# Mutating a nanobody against ribosomal protein uL22

The target was the bacterial large ribosomal subunit protein uL22: MQVRALARGVRMSPQKARLVVDAIRGRAAVEALAFLDTSPKAASEVVAKILRSALANAANNFSLNTDGMVVVTATADKGPTLPRRFRPRARGQAGVIEKKTTHITVVVSNDIEPTRRGYKRKPA

The starting nanobody, numbered sequentially along its chain like the target, was: EVQLVESGGGLVQAGGSLRLSCAASGRTSGTLKMGWFRQAPGKERTFVARIFSGVDITYYADSVKGRFTISRDNAKNTVYLQMNSLKPEDTAIYYCAAWVLTATGGEELYWGQGTQVTVSS

In silico complex, binder last:
């Protein structure tokens, strides 16, 4: 059985998010979560929240054991660029700021074995 | 709700061994990790050991490394703490702990009632 969680329009570049989702794809979900919780990256915090949401749905809605779950899908896709902003400030010059967004999807499954194992782990 | 029941505490001489058990029951499907803490008289509860569900990842406090081993029997939802080379300073109430996912994706910490371990010199 597969359980999905996603976040649309996350304010970060798809490139930064991809580094993090690539690190968790194919791993035991609990191992991936332990790794993300020790990572200082802002993208790791967001991805961990999404992974926890998928695991919580699996455990609470379908009574699946989280210790048997594997990350089968982890993607970071380019979202829409947010509207331009002007900063009409004291200097009389407007600045244009474009904000990248990312759609992050995590799917966990209880019917597959991990295809990747092991991170460089840190003490709790 | 998760209920945790410890057993295996007792009185032992320094250098001896004890094995603690913690049986988990109730809504255990969201358990991410389980572990042990201890509280000596008049002191704060301190971390001893932790094991993650479904993977071979363990952590130990420096004071117990090499002497204590945490393990899990997933079929029984039971976590063990093998305590070897016990010292009088290991005397404490030992509490089982479980970190369980909430419906919102947070973690909730559950405690057992505690089991007394006394190490005589």
């Amino acid at each position: 059985m597969q359980v999905r969680a996603l976040a649309r329009g996350v304010r970060m570049s798809p490139q930064k998010a991809r580094l993090v989702v690539d690190a968790i794809r194919g791993r035991a979900a609990v191992e991936a979560l332990a790794f993300l919780d020790t990572s200082p990256k802002a993208a790791s915090e967001v991805v961990a929240k999404i992974l926890r949401s998928a695991l919580a749905n699996a455990a609470n809605n379908f009574s699946l054991n989280t210790d048997g779950m594997v990350v089968v899908t982890a993607t970071a896709d380019k979202g829409p660029t947010l509207p331009r902003r002007f900063r009409p400030r004291a200097r009389g010059q407007a600045g244009v700021i474009e904000k990248k967004t990312t759609h992050i999807t995590v799917v966990v499954s209880n019917d597959i074995e991990p295809t990747r194992r092991g991170y460089k782990r840190k003490p709790a | 709700e998760v209920q945790l029941v410890e057993s295996g505490g007792g009185l032992v001489q320094a250098g001896g061994s004890l094995r603690l058990s913690c049986a988990a029951s109730g809504r255990t499907s969201g358990t991410l990790k389980m572990g042990w803490f201890r509280q000596a008289p008049g002191k704060e509860r301190t971390f001893v050991a932790r094991i993650f569900s479904g993977v071979d990842i363990t952590y130990y406090a420096d004071s117990v490394k090499g002497r204590f081993t945490i393990s899990r029997d997933n079929a029984k939802n039971t976590v063990y703490l093998q305590m070897n080379s016990l010292k009088p300073e290991d005397t404490a109430i030992y509490y089982c702990a479980a970190w369980v996912l909430t419906a919102t994706g947070g973690e909730e910490l559950y405690w057992g009632q505690g089991t007394q371990v006394t190490v005589s010199s």

All structures and changes in binding described here were predicted by computation, not observed in experiments.

1. The variant with G to T at position 30 (CDR1), F to N at 52 (CDR2) and A to T at 103 (CDR3) was predicted to be a far worse binder than the incumbent, the starting design. F52 had packed against target V30 and A34, whereas G30 and A103 had only grazed the target. No reliable complex emerged. Losing the aromatic ring may have mattered, but its effect could not be separated from the others.

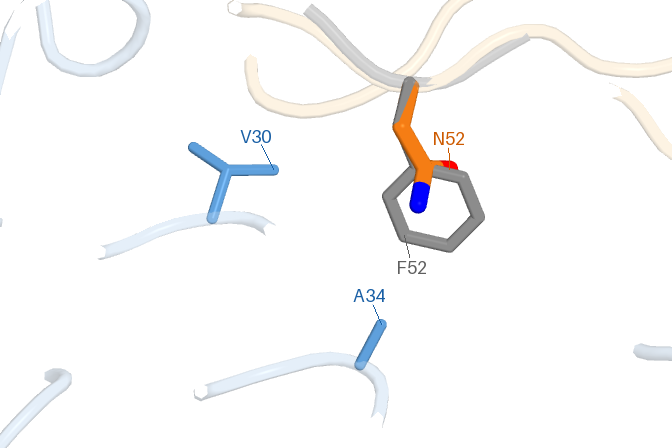
F to N at binder position 52, overlaid on the earlier pose near target V30 and A34, with the old side chain gray, the new one orange and target residues blue. Only one of the repeated predictions is pictured each time, with dashes for its possible hydrogen bonds; the description keeps to bonds found in a majority of the models.

2. With R to L at position 50 (CDR2), the nanobody performed far worse than the incumbent in the prediction. R50 had made no consistent contact with the target, so the contacts did not explain why the variant lacked a dependable pose. The arginine may have supported the nanobody's own structure.

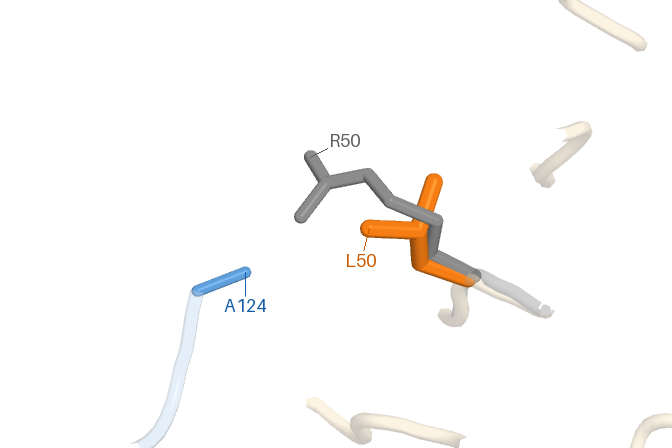
R to L at binder position 50, overlaid on the earlier pose, with target A124.

3. The binder bearing S to G at position 29 (CDR1), F to Y at 52 and T to G at 102 (CDR3) was predicted to engage the target more tightly, and became the incumbent. Y52 kept the packing on target V30 and A34 and added a hydrogen bond to D37, a plausible benefit of its hydroxyl. G29 gave up the serine's bond to the target A59 backbone but retained the backbone bonds to T66, while G102 preserved the backbone bond to target N60. Elsewhere, binder K33 gained a salt bridge with target D37, binder S53 a hydrogen bond to target D67, and binder E107 packing against target R52.

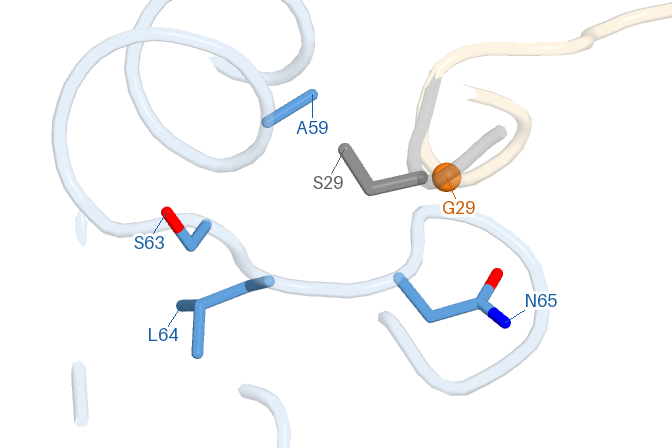
S to G at binder position 29, with target A59, S63, L64 and N65.

4. Together, G to S at position 29, Y to F at 52 and G to S at 54 (CDR2) were computed to be highly detrimental to binding. S29 held the backbone bonds to target T66, and S54 packed on target D67, which glycine had only brushed. However, F52 could not hydrogen-bond to target D37, and binder T31 lost its backbone bond to target T66. These lost bonds may have outweighed the added packing.

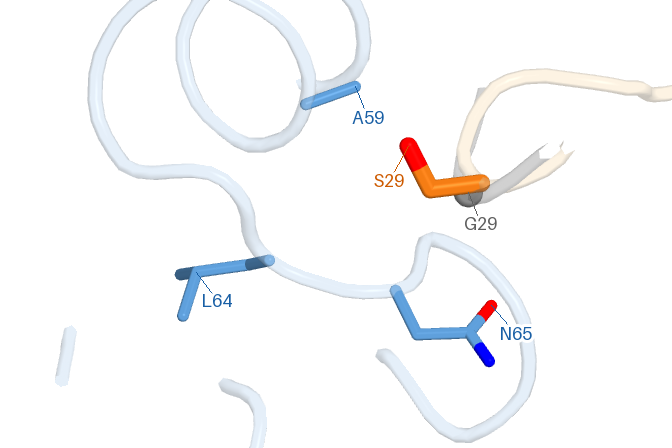
G to S at binder position 29, with target A59, L64 and N65.

5. For G to Q at position 29, L to E at 32 (CDR1) and A to L at 103, the forecast was much poorer binding, with no trustworthy pose. G29 had bonded to target T66, and A103 had scarcely reached target A56 and N60. L32 had packed on target L33, a nonpolar partner probably ill suited to a charged glutamate, although any of the mutations could have contributed.

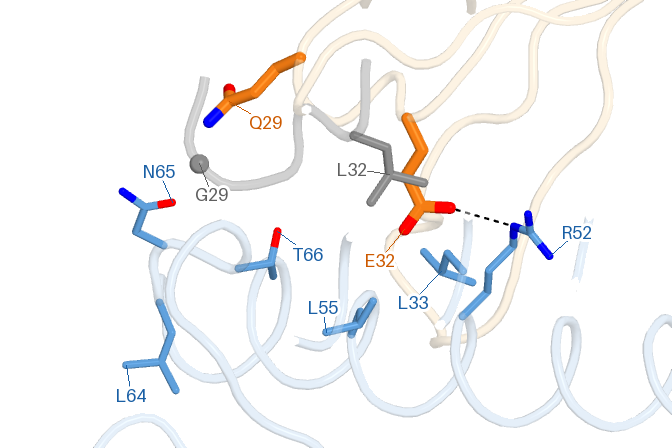
L to E at binder position 32 and G to Q at 29, with target L33, R52, L55, L64, N65 and T66.

6. When G to T at position 29 was combined with L to Q at 101 and G to S at 105 (both CDR3), the nanobody was expected to bind far worse. It could not be placed with confidence. Beforehand, G29 had bonded to target T66, G105 had skimmed target R52 and A56, and L101 had lain against R52, L55 and A56 on a target helix. A polar amide was probably a poor substitute on that largely nonpolar patch.

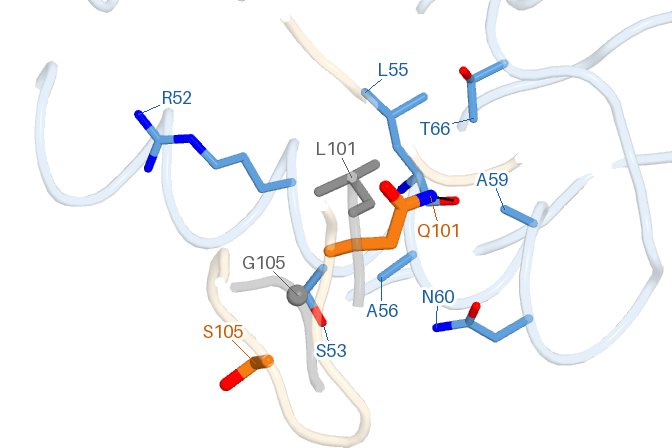
L to Q at binder position 101 and G to S at 105, with target R52, S53, L55, A56, A59, N60 and T66.

7. The variant with L to I at position 32 was predicted to be a better binder than the incumbent, and replaced it. Both residues packed on target L33, so the contacts offered no clear explanation. Isoleucine is similarly hydrophobic but branches nearer the backbone, which may have improved the fit.

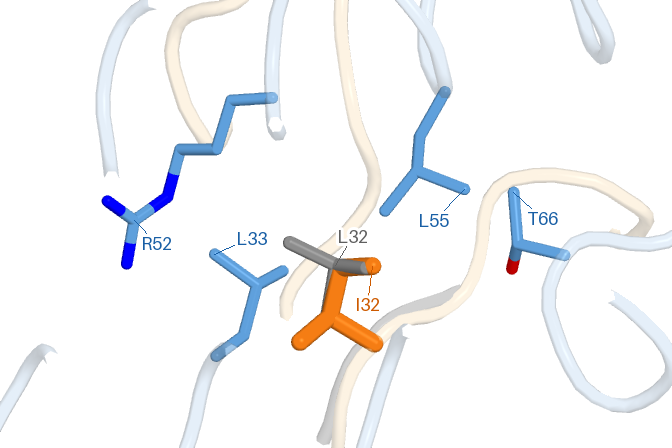
L to I at binder position 32, with target L33, R52, L55 and T66.

8. The form with G to L at position 29, V to T at 55 (CDR2) and G to A at 105 performed better in the prediction, and all three mutations were carried forward. L29 retained the backbone bonds to target T66 and added packing along the target loop at S63, L64 and N65. T55 settled against target V30 and E31, which valine had only approached. A105 packed on target S53, whereas glycine had made glancing contact with R52 and A56. Closer packing probably helped, but no mutation could be credited alone.

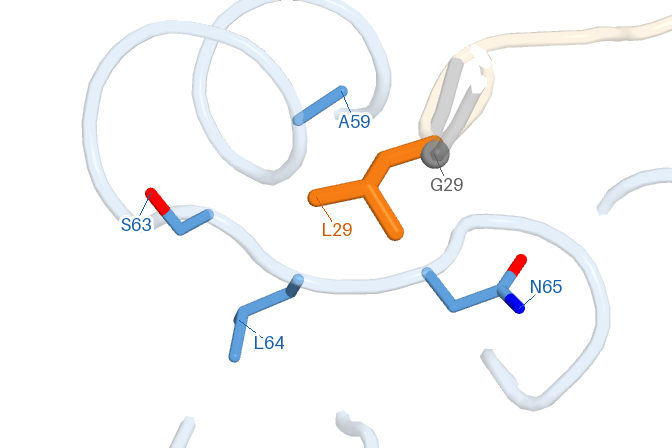
G to L at binder position 29, with target A59, S63, L64 and N65.

9. The binder bearing T to Q at position 31 (CDR1), Y to I at 52 and G to S at 54 was predicted to engage the target far less tightly, and had no credible pose. T31 had made a backbone bond to target T66, and G54 had lightly touched target D67. Isoleucine offered neither the ring that Y52 laid on target V30 and A34 nor its hydroxyl for D37, one possible cause of the decline.

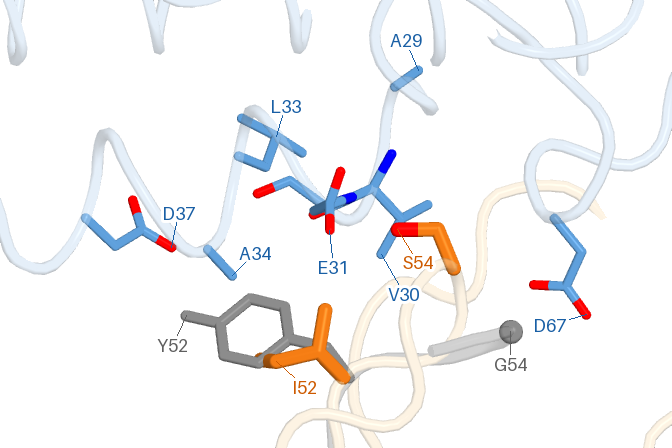
Y to I at binder position 52 and G to S at 54, overlaid on the earlier pose, with target A29, V30, E31, L33, A34, D37 and D67.

10. S to K at position 53 (CDR2) was computed to be severely detrimental to binding. The serine had hydrogen-bonded to target D67. Lysine, despite its complementary charge, only grazed target V30, E31 and A34. The salt bridges from binder K33 to target D37 and binder R72 to target D67 also vanished, as did the bond from binder G102 to target N60. The long side chain apparently disturbed the wider interface.

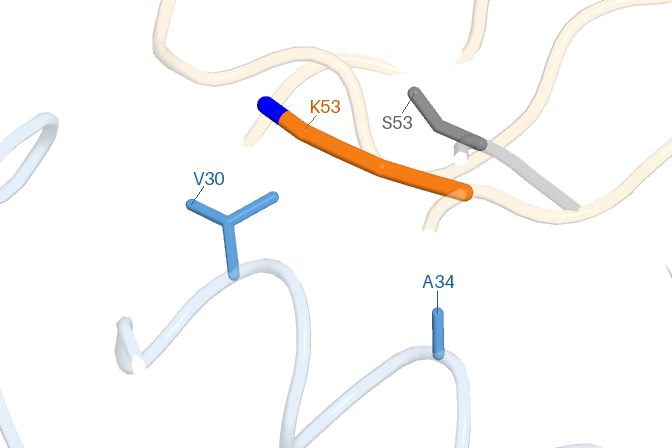
S to K at binder position 53, with the old binder overlaid on the new pose, near target V30 and A34.

11. For R to K at position 27 (CDR1), G to V at 30 and I to V at 57 (CDR2), the forecast was much weaker binding, and the placement was uncertain. R27 had hydrogen-bonded to target N60, G30 had brushed target A59 and T66, and I57 had packed on target E31 and A34. The shorter residues may have lost reach, or V30 may have strained the binder's loop.

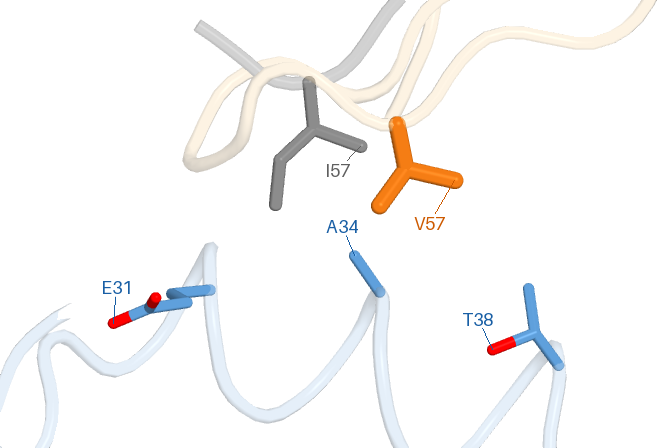
I to V at binder position 57, with target E31, A34 and T38.

12. Once L to N at position 101 was made, the nanobody was expected to bind far worse, and no convincing complex formed. This mutation stood alone, so it showed the importance of the leucine that had packed on target R52, L55 and A56. The smaller, polar asparagine presumably could not cover that surface.

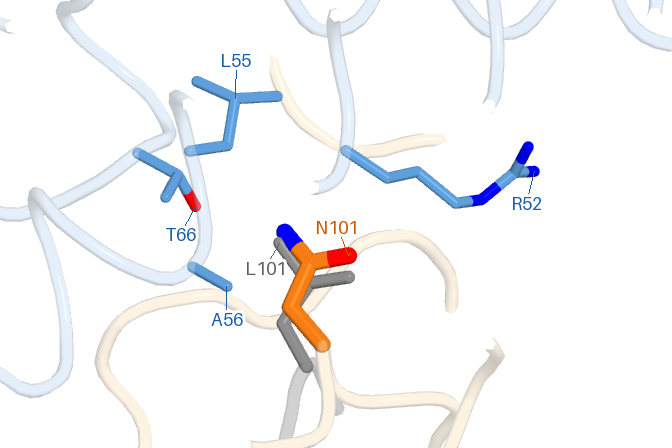
L to N at binder position 101, overlaid on the earlier pose, with target R52, L55, A56 and T66.

13. The variant with K to F at position 33 (CDR1), L to Q at 101 and A to F at 105 was predicted to be a far worse binder, without a reliable pose. K33, though close to the like charge of target R52, had formed a salt bridge with target D37 that phenylalanine could not make. Q101 again replaced the hydrophobic contact, and F105 put a bulky ring where a methyl group had met target S53. Any of these might have sufficed.

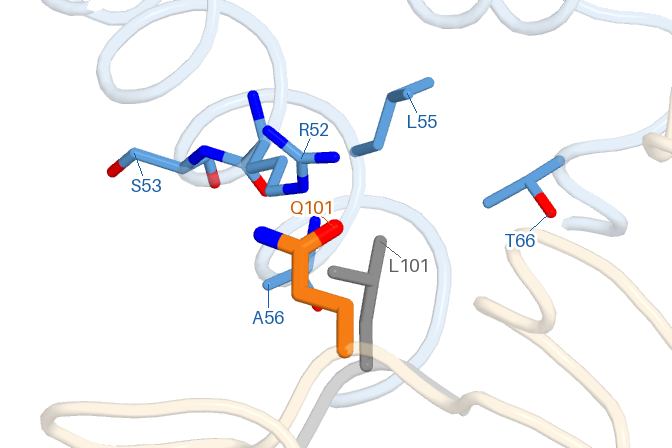
L to Q at binder position 101, overlaid on the earlier pose, with target R52, S53, L55, A56 and T66.

14. The form with R to D at position 27, S to A at 53 and L to F at 101 performed far worse in the prediction, and its position on the target was unresolved. The side chains that had hydrogen-bonded to target N60 and D67 were both gone. F101 remained hydrophobic but may have been too large for the leucine's site on target R52, L55 and A56.

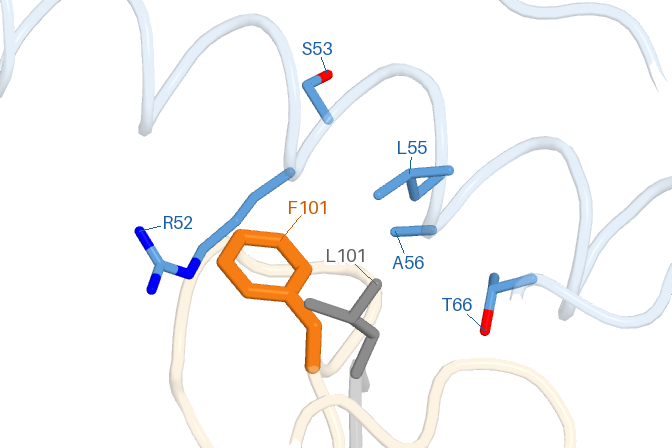
L to F at binder position 101, overlaid on the earlier pose, with target R52, S53, L55, A56 and T66.

15. The binder bearing L to I at position 29 was predicted to engage the target far less tightly, with no dependable pose. L29 had combined packing on target S63, L64 and N65 with backbone bonds to T66. Glycine, serine and leucine had all supported those bonds, so branching next to the backbone may have hindered them. Threonine in variant 6 shared that shape.

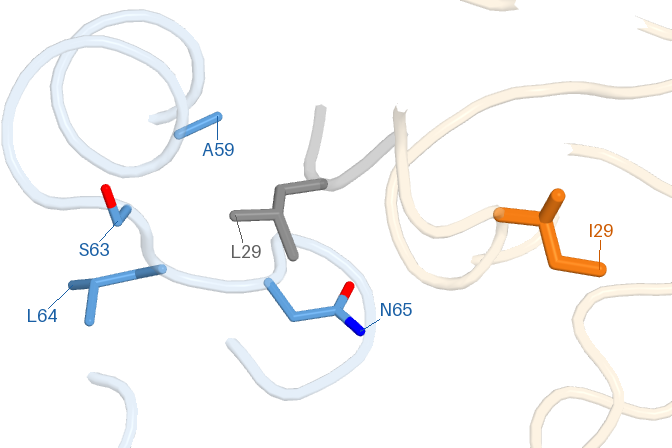
L to I at binder position 29, overlaid on the earlier pose, with target A59, S63, L64 and N65.

16. Together, L to R at position 29, K to D at 33 and A to M at 103 were computed to be strongly detrimental to binding, and left no credible complex. Arginine replaced the leucine that had fitted the target loop, and methionine added bulk where alanine had just reached target N60. D33 reversed the charge that had paired with target D37, possibly turning attraction into repulsion.

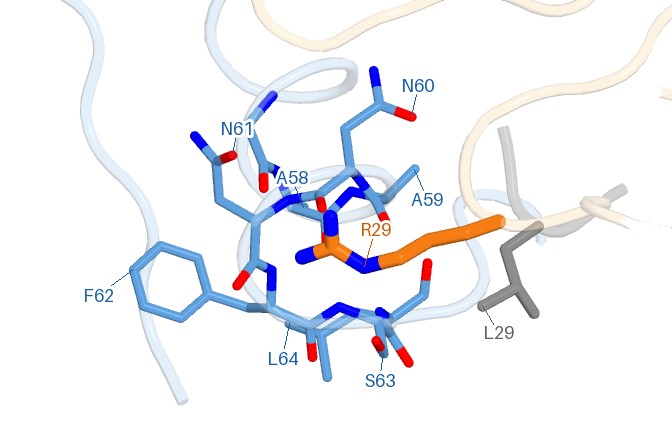
L to R at binder position 29, overlaid on the earlier pose, with target N57, A58, A59, N60, N61, F62, S63 and L64.

17. For L to A at position 29, G to N at 30 and A to P at 103, the forecast was far poorer binding, in a different pose. A29 lost the leucine's packing and backbone bonds, and only grazed target V30. N30, replacing a glycine with little contact, packed on target V30 and D67 and hydrogen-bonded to D67 and the backbones of T66 and G68. Position 103 shifted from brushing target N60 to brushing A59 and T66. The new contacts apparently did not compensate for the original arrangement.

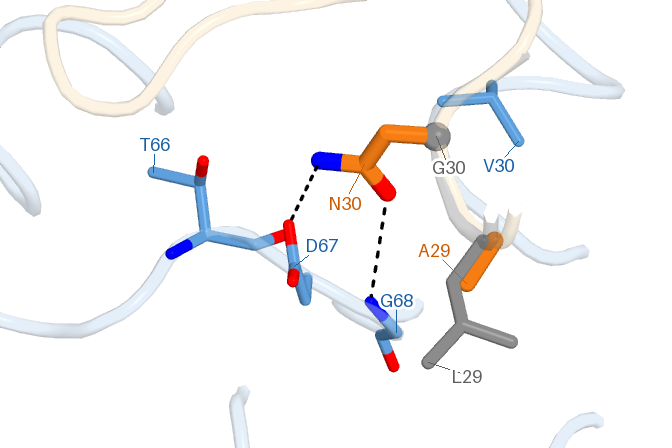
L to A at binder position 29 and G to N at 30, with the old binder overlaid on the new pose, near target V30, T66, D67 and G68.

The best design was variant 8, which had a confidently modelled interface and was predicted to bind far better than the start. It carried S to L at position 29, L to I at 32, F to Y at 52, V to T at 55, T to G at 102 and G to A at 105.

Its sequence was: EVQLVESGGGLVQAGGSLRLSCAASGRTLGTIKMGWFRQAPGKERTFVARIYSGTDITYYADSVKGRFTISRDNAKNTVYLQMNSLKPEDTAIYYCAAWVLGATAGEELYWGQGTQVTVSS

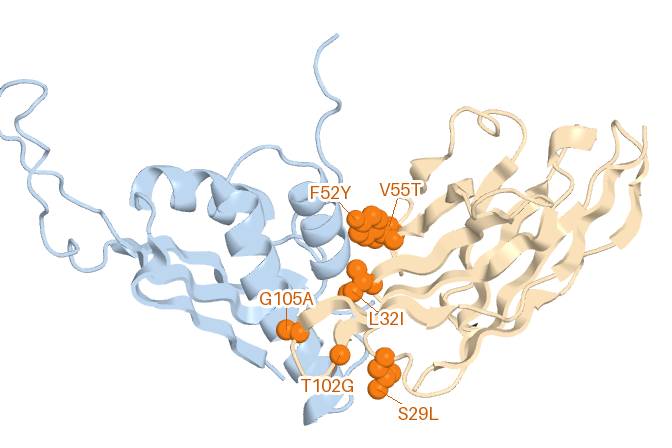
The final complex, with the target pale blue, the binder pale orange and side chains that differ from the start as orange spheres.

Against this target, the predictions favored hydrophobic side chains of particular shapes: leucine at binder position 101 on target R52, L55 and A56, isoleucine at 32 on target V30 and L33, and leucine at 29 along target S63 to N65. They also favored keeping the backbone bonds from binder positions 29 and 31 to target T66, and from 102 to target N60.

The preferred design met the target's acidic residues with hydrogen-bond donors and positive charges. Binder Y52 and K33 engaged target D37, while binder S53 and framework R72 engaged target D67. Binder R27 bonded to target N60, and binder E107 paired with target R52. Binder T55, I57, Y59 and A105 supplied further packing, although their individual contributions were untested.

The clearest things to avoid, each predicted to be very damaging alone, were isoleucine at binder position 29, leucine in place of R50, lysine at 53 and asparagine at 101. Combined mutations argued more tentatively against replacing Y52 or K33, placing a charge at 32, or enlarging G30, G54 or A103 in the binder.